User: Which surface does this antibody Fv cover on its target, a toxin from Gammaproteobacteria?

Toxin: MPAYHLTPDAQADLIEIRRYTIQEWGTNQSQSYLSELRQAISLLAESPSLGKHRTDVGTGVLSFPHGSHVIYYIKHSSHIVVFAVLHQRMLPSHHLTQRNII

Starting Fv: VH: QVQLVQSGAEVKKPGSSVKVSCKASGYTGPGLEISWVRQAPGQGLEYLGYIFSFYDAENYNDKFKGRVTITADKSTSTAYMELSSLRSEDTAVYYCARNTGPRNYTAMPVWGQGTMVTVSS VL: DVVMTQSPLSLPVTLGQPASISCRSSQSLLRNNGYNYLYWFQQRPGQSPRRLIYKGSNRDSGVPDRFSGSGSGTDFTLKISRVEAEDVGVYYCMQDIQLPDTFGQGTKLEIK

Here is the predicted structure of the unmutated complex.
Amino acid sequence: MPAYHLTPDAQADLIEIRRYTIQEWGTNQSQSYLSELRQAISLLAESPSLGKHRTDVGTGVLSFPHGSHVIYYIKHSSHIVVFAVLHQRMLPSHHLTQRNII
Amino acid sequence: QVQLVQSGAEVKKPGSSVKVSCKASGYTGPGLEISWVRQAPGQGLEYLGYIFSFYDAENYNDKFKGRVTITADKSTSTAYMELSSLRSEDTAVYYCARNTGPRNYTAMPVWGQGTMVTVSS
Amino acid sequence: DVVMTQSPLSLPVTLGQPASISCRSSQSLLRNNGYNYLYWFQQRPGQSPRRLIYKGSNRDSGVPDRFSGSGSGTDFTLKISRVEAEDVGVYYCMQDIQLPDTFGQGTKLEIK
């Protein structure tokens, strides 16, 4: 099993972050930021307890901020599942209600 | 160097509405996050809400109970704050402020010049 | 809402002397990324607010080094090492860890 899995929604979030950051900063800074986000996800796969428990979002949901974004994930026995990467101003109650958290 | 330029002062009667504009002069990106803050004469700063048009994200301070509406026009890089059912205690200077970009996100480094809204009978 | 409480609310200071403004939050502003979501603003008479300090202790470009921010969690301090005439105004702390953003009541700094 890979150490982490990105849901289709989380993959779409990263694509939107790339589009935004390219428009705002250009390709080099966007690539650097996306690399930082992927590194943060890898660290969370190694140490899932770094996340804050988010019972307001759902049972077992954890979150970890990086830059202006927040990584939302669930811990399984041998890996993590990242189901969202939202801007910190995007309230999870407004933006996660239709997402597959599993 | 993005600057926030607000619309001019307004005098309003109780019960009416006001719509204040905030143009991000010099901005050509996909959308800014704009926050709105007000200050009654001799009083402190009070947060109203924000819009981040790229993400279709917005939120309002519940204190205003749905009287505040914040919108944006991406083609003109302009945000708007509308306050309805005006009362005399809504007399204040209304400020817009922007946050920074994604890597080193920080709140409100740049503020508009303020828009005086006077509500009097 | 996160309640931000400033002390003192009025601060008369002699020119050249230090000044210290306290800000206390009703909950921790420290996230697990190591940042404090705490800001300091200066509002000179008749002007828009100007940011001085971001993320607890980081001074903005163009802000004199006599201004410093310190503290973590729930207790924060803005210090001015030597007050100058242009420092007259109202100082606000603010948090953006939890919506809505909230400000302290303000501290009015005056030269006595």
């Amino acid at each position: 099993m890979p150490a982490y899995h990105l849901t289709p929604d989380a993959q779409a979030d990263l694509i939107e972050i790339r589009r935004y950051t390219i428009q705002e900063w250009g390709t080099n800074q966007s690539q650097s930021y996306l690399s930082e986000l992927r590194q943060a996800i890898s660290l969370l796969a190694e140490s899932p307890s770094l996340g804050k428990h988010r019972t307001d979002v759902g049972t077992g949901v954890l979150s970890f901020p990086h830059g202006s974004h927040v990584i939302y994930y669930i811990k399984h026995s041998s890996h993590i599942v990242v189901f969202a990467v939202l801007h910190q101003r995007m309230l999870p109650s407004h933006h996660l209600t239709q997402r597959n958290i599993i | 160097q993005v600057q926030l330029v607000q619309s001019g002062a307004e005098v309003k009667k109780p019960g009416s509405s006001v719509k204040v504009s905030c143009k991000a002069s010099g901005y050509t990106g996909p959308g800014l996050e704009i926050s709105w803050v007000r200050q009654a004469p001799g009083q402190g700063l009070e947060y109203l809400g924000y819009i981040f048009s790229f993400y279709d994200a917005e939120n309002y301070n519940d204190k205003f109970k749905g009287r505040v509406t914040i919108t944006a026009d991406k083609s003109t890089s302009t945000a708007y704050m509308e306050l309805s059912s005006l009362r005399s205690e809504d007399t204040a200077v209304y400020y817009c402020a922007r946050n920074t970009g994604p890597r080193n996100y920080t709140a409100m480094p740049v503020w508009g010049q303020g828009t005086m809204v006077t509500v009097s009978s | 809402d996160v309640v931000m409480t400033q002390s003192p609310l009025s601060l008369p200071v002699t020119l050249g002397q230090p000044a210290s403004i306290s800000c206390r939050s009703s909950q921790s502003l420290l996230r697990n990324n190591g940042y404090n979501y705490l800001y300091w603003f200066q509002q000179r008479p008749g002007q828009s607010p100007r940011r001085l300090i971001y993320k607890g202790s980081n001074r903005d470009s163009g802000v004199p080094d006599r201004f410093s921010g310190s503290g973590s969690g729930t207790d924060f301090t803005l210090k001015i090492s030597r007050v100058e005439a242009e420092d007259v105004g109202v100082y606000y702390c603010m948090q953006d860890i939890q919506l809505p953003d909230t400000f302290g009541q303000g501290t009015k700094l005056e030269i006595k």

Advisor: It covers a helical face bearing the toxin's Tyr20, Trp25 and Glu36, and neighbouring strands and loops around Pro65, Ser68 and Arg89. All structures and outcomes here are computed, not measured.

Numbering runs sequentially along each chain. Antibody residues are marked heavy or light, and unmarked ones are the toxin's. Each design is built on the best so far, called the template.

User: What happens with aspartate in place of heavy Phe54?

Advisor: The design is less likely to bind, by the model. The phenyl ring rests against Tyr20, whereas aspartate only grazes Glu16, Arg19 and Tyr20. Heavy Tyr27 also loses its hydrogen bond to Glu24. A small charged group probably covers this aromatic patch poorly.

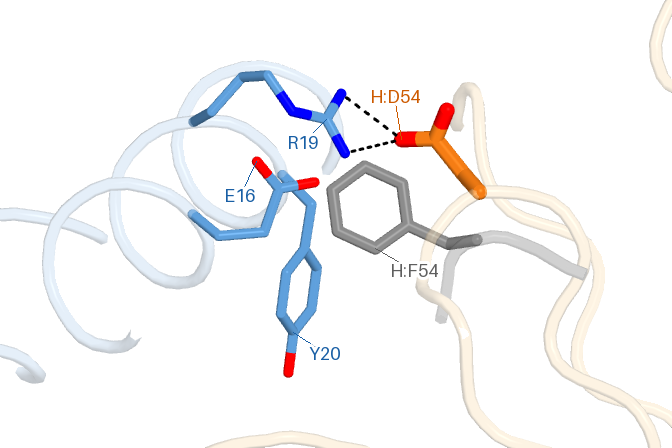
Aspartate (orange) in place of heavy Phe54 (gray), with the toxin's Glu16, Arg19 and Tyr20 in blue. Dashes in these pictures mark polar contacts in a single prediction; the text goes by what most predictions agree on, which may be fewer bonds.

User: And phenylalanine in place of heavy Tyr55, with serine in place of heavy Asn99?

Advisor: Predicted binding becomes less likely. The tyrosine hydrogen-bonds to His69 and lies against His87 and Met90, but the Fv now docks differently, with phenylalanine among Leu6, Leu14, Leu34 and Arg38. The asparagine only skims Arg89, and serine finds no lasting contact. Their effects cannot be separated here.

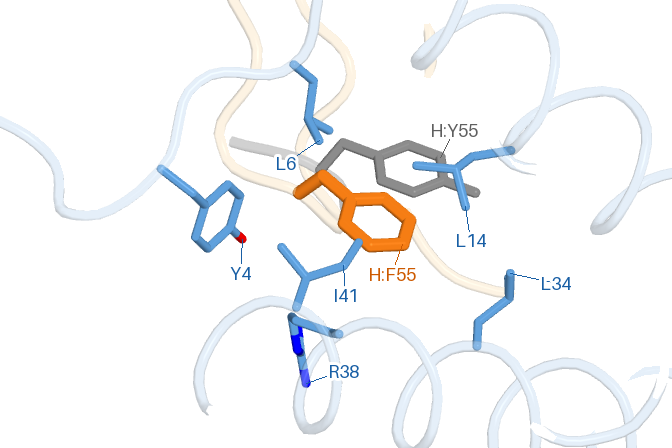
Phenylalanine in place of heavy Tyr55 near Leu6, Leu14 and Leu34, with the old binder overlaid on the new pose.

User: What about glutamine in place of heavy Ser35?

Advisor: This design is more likely to bind, by the model, and becomes the template. Serine hardly reaches Arg89, while the longer glutamine hydrogen-bonds to it, plausibly explaining the gain. Heavy Ala57 also meets Met90, though heavy Tyr47 gives up its own bond to Arg89.

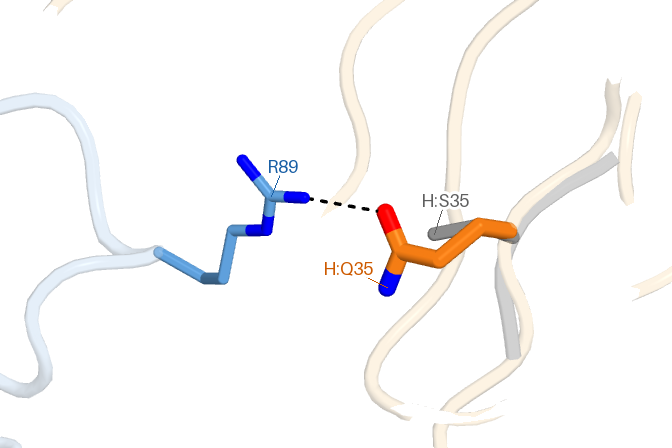
Glutamine in place of heavy Ser35, beside Arg89.

User: Leucine in place of heavy Phe52, and threonine in place of heavy Tyr105?

Advisor: The model rates this pair less likely to bind. Leucine keeps His87 but trades Tyr20 for Arg89. The tyrosine spans Ser68, His87, Gln88 and Arg89, while threonine reaches only Ser68, with a hydrogen bond. Lost aromatic coverage at either site may be the cost.

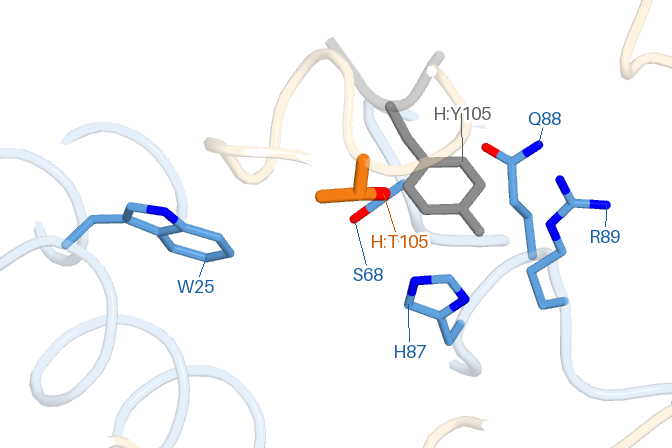
Threonine in place of heavy Tyr105, with Ser68, His87, Gln88 and Arg89.

User: How do aspartate in place of heavy Asn59 and tryptophan in place of heavy Arg103 fare?

Advisor: They make binding less likely in the prediction. Aspartate stays on Leu91 and adds His94. Tryptophan lies along Gln29, Ser32 and Tyr33 and hydrogen-bonds to Glu36, but arginine's salt bridge to Glu36 and bonds to Gln29 and Ser32 disappear. That acidic spot may prefer a positive partner.

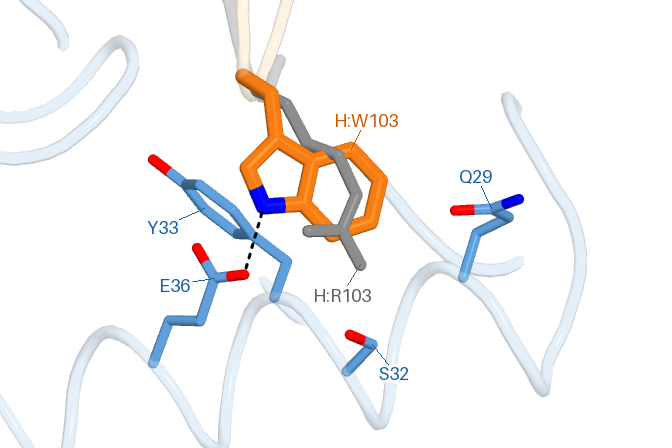
Tryptophan in place of heavy Arg103, with Gln29, Ser32, Tyr33 and Glu36.

User: Suppose we put phenylalanine in place of heavy Tyr50 and tyrosine in place of heavy Phe52?

Advisor: By the model, that is far less likely to bind. Both rings keep their neighbours, Arg89 for the first and Tyr20 and His87 for the second. However, heavy position 50 loses its hydrogen bond to the Arg89 backbone, and heavy Tyr55 loses its bond to His69. Either the removed hydroxyl or the added one could be responsible.

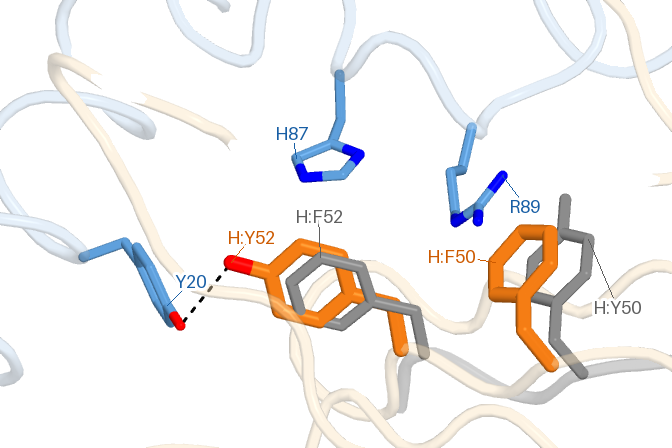
Phenylalanine in place of heavy Tyr50 and tyrosine in place of heavy Phe52, with Tyr20, His87 and Arg89.

User: What does tryptophan in place of heavy Gly101 do?

Advisor: It leaves the design much less likely to bind, as computed. Glycine's backbone hydrogen-bonds to Trp25. Tryptophan instead presses against Tyr20, Thr21, Trp25, Ser68, His69 and His87, while heavy Ala57 and heavy Asn59 slip off Met90 and Leu91. Its bulk may pry the surrounding interface apart.

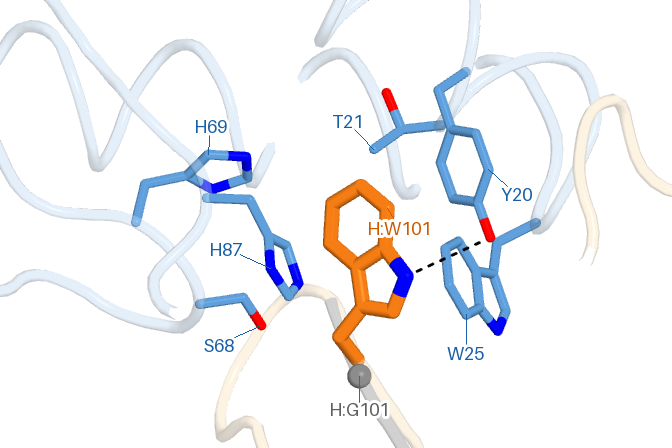
Tryptophan in place of heavy Gly101, among Tyr20, Trp25, Ser68 and His87.

User: And arginine in place of heavy Pro30, with histidine in place of light Arg31?

Advisor: Binding is predicted to be far less likely. Proline sits against Tyr20, Gln23 and Glu24, of which the new arginine retains only Gln23. Histidine keeps Pro65 and adds Phe64. Other contacts come and go, with heavy Tyr55 losing its His69 bond, so no single cause stands out.

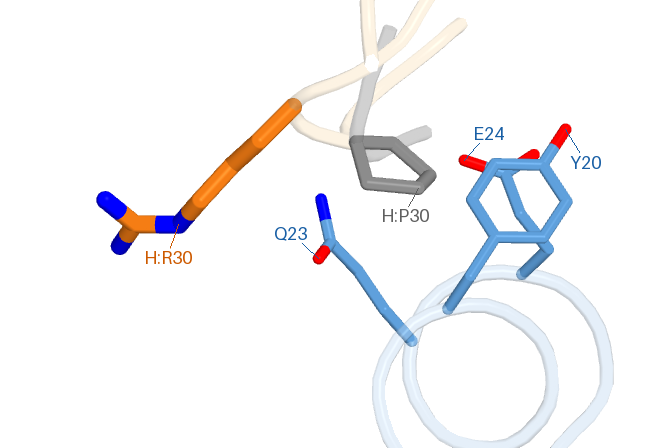
Arginine in place of heavy Pro30, with Tyr20, Gln23 and Glu24.

User: What about leucine in place of heavy Pro102 and lysine in place of heavy Arg103?

Advisor: The model finds this more likely to bind, so both changes enter the template. Leucine preserves the backbone hydrogen bonds to Ser68 and extends from Thr21 and Trp25 to Gln29 and Tyr33. Lysine drops arginine's bonds to Gln29 but keeps the Ser32 bond and Glu36 salt bridge. Fuller hydrophobic contact with the charge preserved may explain the pair's gain.

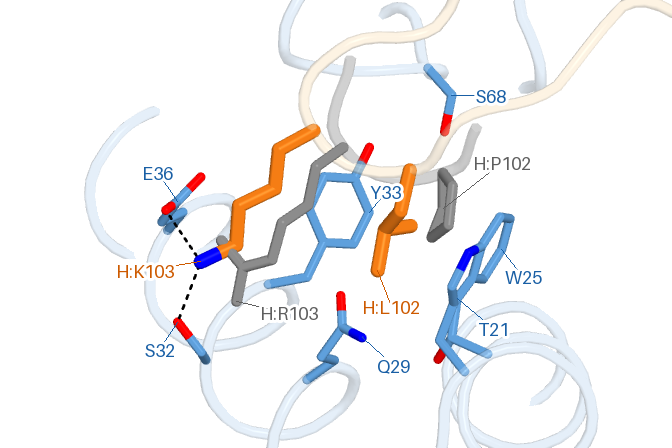
Leucine in place of heavy Pro102 and lysine in place of heavy Arg103, with Trp25, Tyr33, Glu36 and Ser68.

User: Then proline back in place of heavy Leu102, with asparagine in place of heavy Lys103?

Advisor: That is less likely to bind than the template, by the model. Proline loses Gln29 and part of the bonding to Ser68. Asparagine touches only Tyr33, apparently too short for Ser32 and lacking a charge to pair with Glu36.

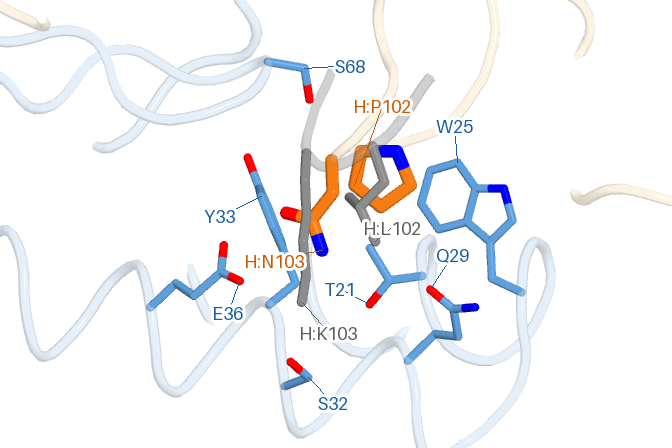
Proline in place of heavy Leu102 and asparagine in place of heavy Lys103, with Gln29, Ser32, Tyr33 and Glu36.

User: Leucine in place of heavy Pro30?

Advisor: The predicted chance of binding is about the same, and the template stays. Leucine holds Tyr20 and Gln23 and exchanges Glu24 for Arg19, suggesting that either nonpolar side chain fits here.

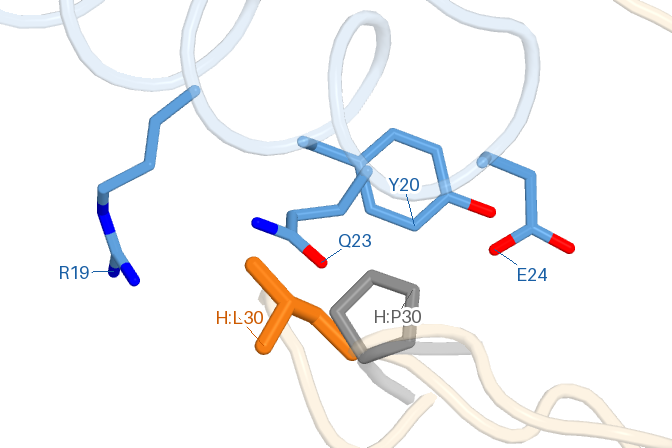
Leucine in place of heavy Pro30, with Arg19, Tyr20, Gln23 and Glu24.

User: How about phenylalanine in place of heavy Tyr55, plus aspartate in place of light Asn33?

Advisor: Modelled binding is less likely. Lacking the hydroxyl that bonds to His69, the ring settles on Ile17, Tyr20 and Met90. Aspartate touches Pro65 just as asparagine does. Heavy Gln35 and heavy Tyr50 lose their hydrogen bonds to Arg89, although heavy Asn59 gains a bond to its backbone.

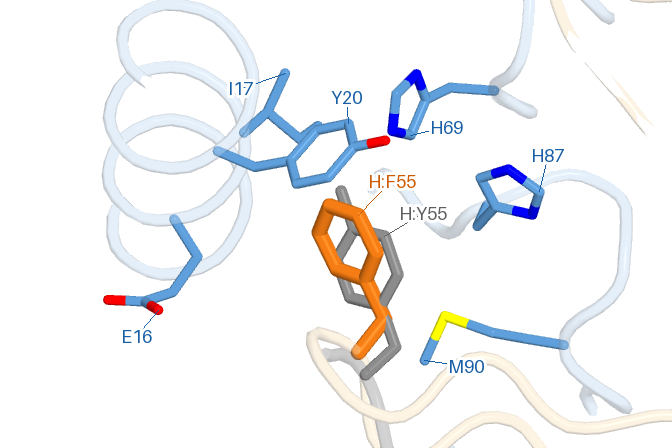
Phenylalanine in place of heavy Tyr55, with Ile17, Tyr20, His69 and Met90.

User: And phenylalanine in place of heavy Tyr55 with valine in place of heavy Gly101?

Advisor: This design comes out far less likely to bind in the model. The Fv shifts, taking the ring away from His69 to the patch around Leu6, Leu14 and Leu34. Glycine lightly brushes Trp25 and Ser68, whereas valine has no stable partner.

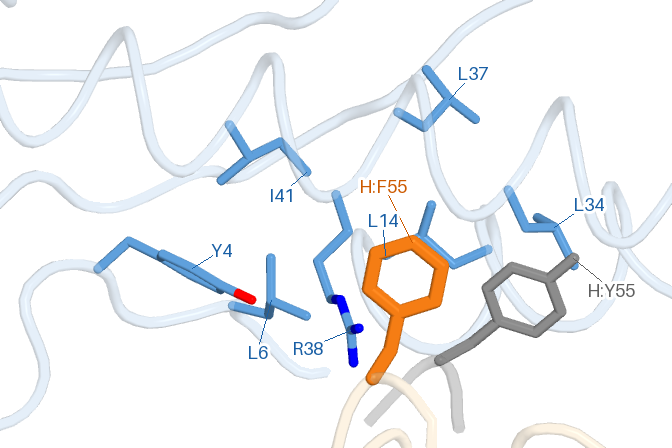
Phenylalanine in place of heavy Tyr55 near Leu6, Leu14, Leu34 and Leu37, with the old binder superimposed on the new pose.

User: What about leucine in place of both heavy Gly29 and heavy Phe54?

Advisor: Together they make predicted binding much less likely. At heavy position 29, glycine and leucine alike only graze Glu24. The phenylalanine covers Arg19 and Tyr20, but its replacement keeps just Tyr20, and heavy Tyr27 loses its hydrogen bond to Glu24. The missing ring or a less flexible loop may contribute, though these modest contact losses do not fully explain so large a drop.

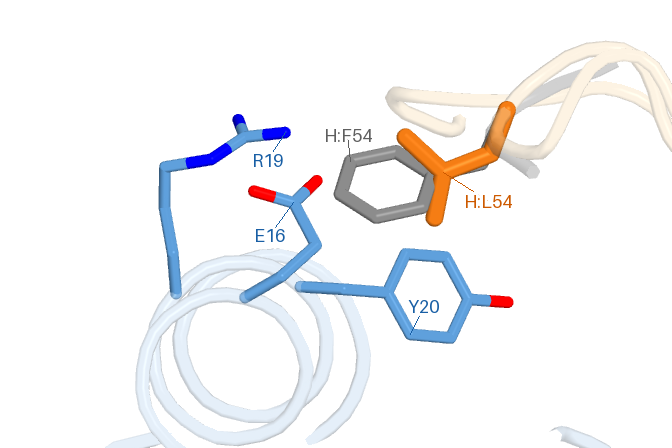
Leucine in place of heavy Phe54, with Glu16, Arg19 and Tyr20.

User: What does phenylalanine in place of heavy Tyr55 do alone?

Advisor: It makes the design far less likely to bind, by the model. The Fv again docks differently, with the ring leaving His69, His87 and Met90 for Leu6, Leu14, Leu34, Leu37 and Arg38. Since only a hydroxyl is removed, its bond to His69 probably helps hold a ring of this size in position.

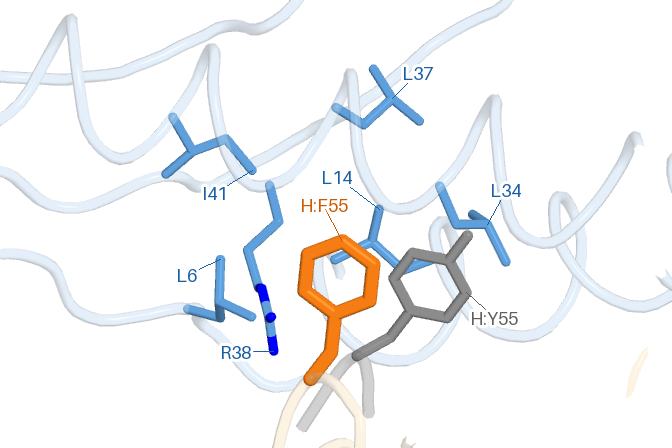
Phenylalanine in place of heavy Tyr55 near Leu6, Leu14, Leu34, Leu37 and Arg38, with the old binder overlaid on the new pose.

User: And tryptophan in place of heavy Tyr55?

Advisor: The model finds it about as likely to bind, so the template keeps tyrosine. Tryptophan lacks the His69 bond but retains His87 and Met90 and spreads onto Glu16, Ile17 and Tyr20. Heavy Glu33 also gains a salt bridge to Arg89. The broader ring may make up in surface contact for the missing hydrogen bond.

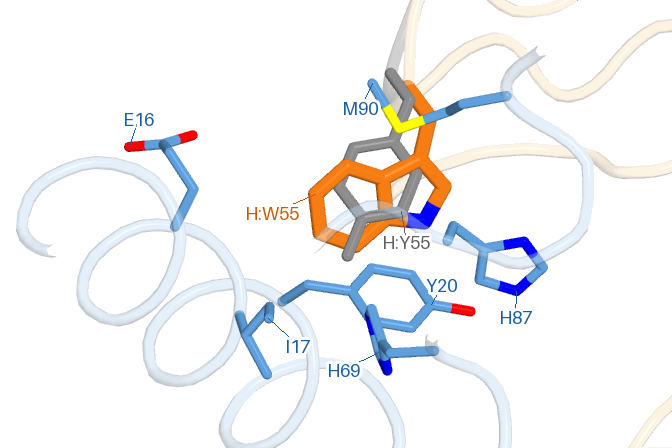
Tryptophan in place of heavy Tyr55, with Glu16, Ile17, Tyr20, His69, His87 and Met90.

User: How about glutamate in place of light Asn32 and methionine in place of light Tyr37?

Advisor: Binding becomes more likely, by the model, and both changes join the template. Glutamate gives up asparagine's hydrogen bond to the Leu50 backbone, stays on Phe64 and reaches Lys52. The tyrosine brushes Pro65 and Gln88, and methionine only Gln88. Nearby, light Arg31 gains a hydrogen bond to Gln88 and light Asn33 meets Phe64. A negative charge near Lys52 may help, although no salt bridge appears, or the slimmer methionine may let the loop settle. Neither change can be credited alone.

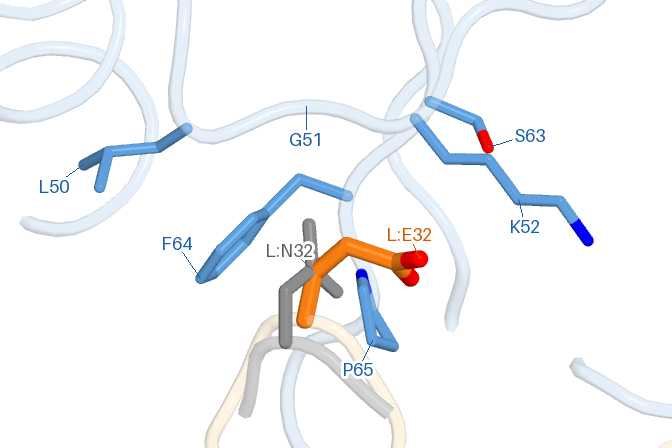
Glutamate in place of light Asn32, with Leu50, Lys52, Phe64 and Pro65.

User: Which design is best overall?

Advisor: This latest template, which the model rates far more likely to bind than the starting Fv. It carries glutamine in place of heavy Ser35, leucine in place of heavy Pro102, lysine in place of heavy Arg103, glutamate in place of light Asn32 and methionine in place of light Tyr37.

Final Fv: VH: QVQLVQSGAEVKKPGSSVKVSCKASGYTGPGLEIQWVRQAPGQGLEYLGYIFSFYDAENYNDKFKGRVTITADKSTSTAYMELSSLRSEDTAVYYCARNTGLKNYTAMPVWGQGTMVTVSS VL: DVVMTQSPLSLPVTLGQPASISCRSSQSLLRENGYNMLYWFQQRPGQSPRRLIYKGSNRDSGVPDRFSGSGSGTDFTLKISRVEAEDVGVYYCMQDIQLPDTFGQGTKLEIK

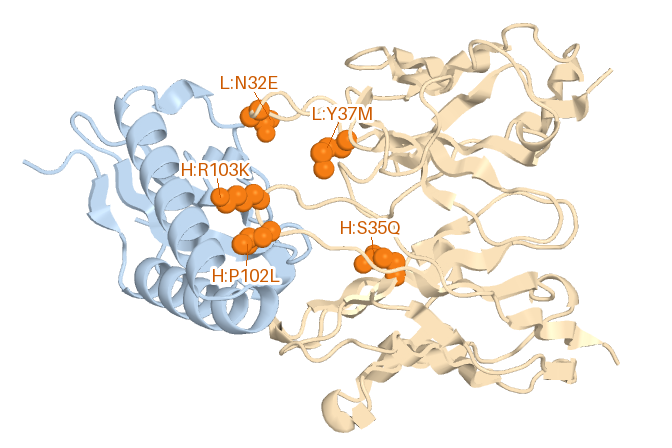
The whole final complex, with the toxin pale blue, the Fv pale orange and the side chains that differ from the start as orange spheres.

User: So what does this toxin want from a binder?

Advisor: The predictions favor polar partners around Arg89: hydrogen bonds from heavy Gln35, heavy Tyr47 and heavy Tyr50, and a salt bridge from light Asp101. They favor aromatic cover over Tyr20 and His87, supplied by heavy Phe52, heavy Phe54 and heavy Tyr105. Heavy position 55 suits tyrosine, which bonds to His69, or the broader tryptophan, while heavy position 30 accepts proline or leucine.

On the helical face, the preferred pairing is nonpolar heavy Leu102 against Trp25 and Tyr33, its backbone bonded to Ser68, with positive heavy Lys103 reaching Glu36. Near Lys52, Phe64 and Gln88, the model prefers light Glu32 together with light Met37.

The predictions argue against phenylalanine at heavy position 55, aspartate at heavy position 54 and bulk at heavy Gly101, even when that bulk adds contacts. Less certainly, because those changes come in pairs, they also discourage removing the hydroxyl of heavy Tyr50, the rings of heavy Phe52 and heavy Tyr105, or the positive charge facing Glu36.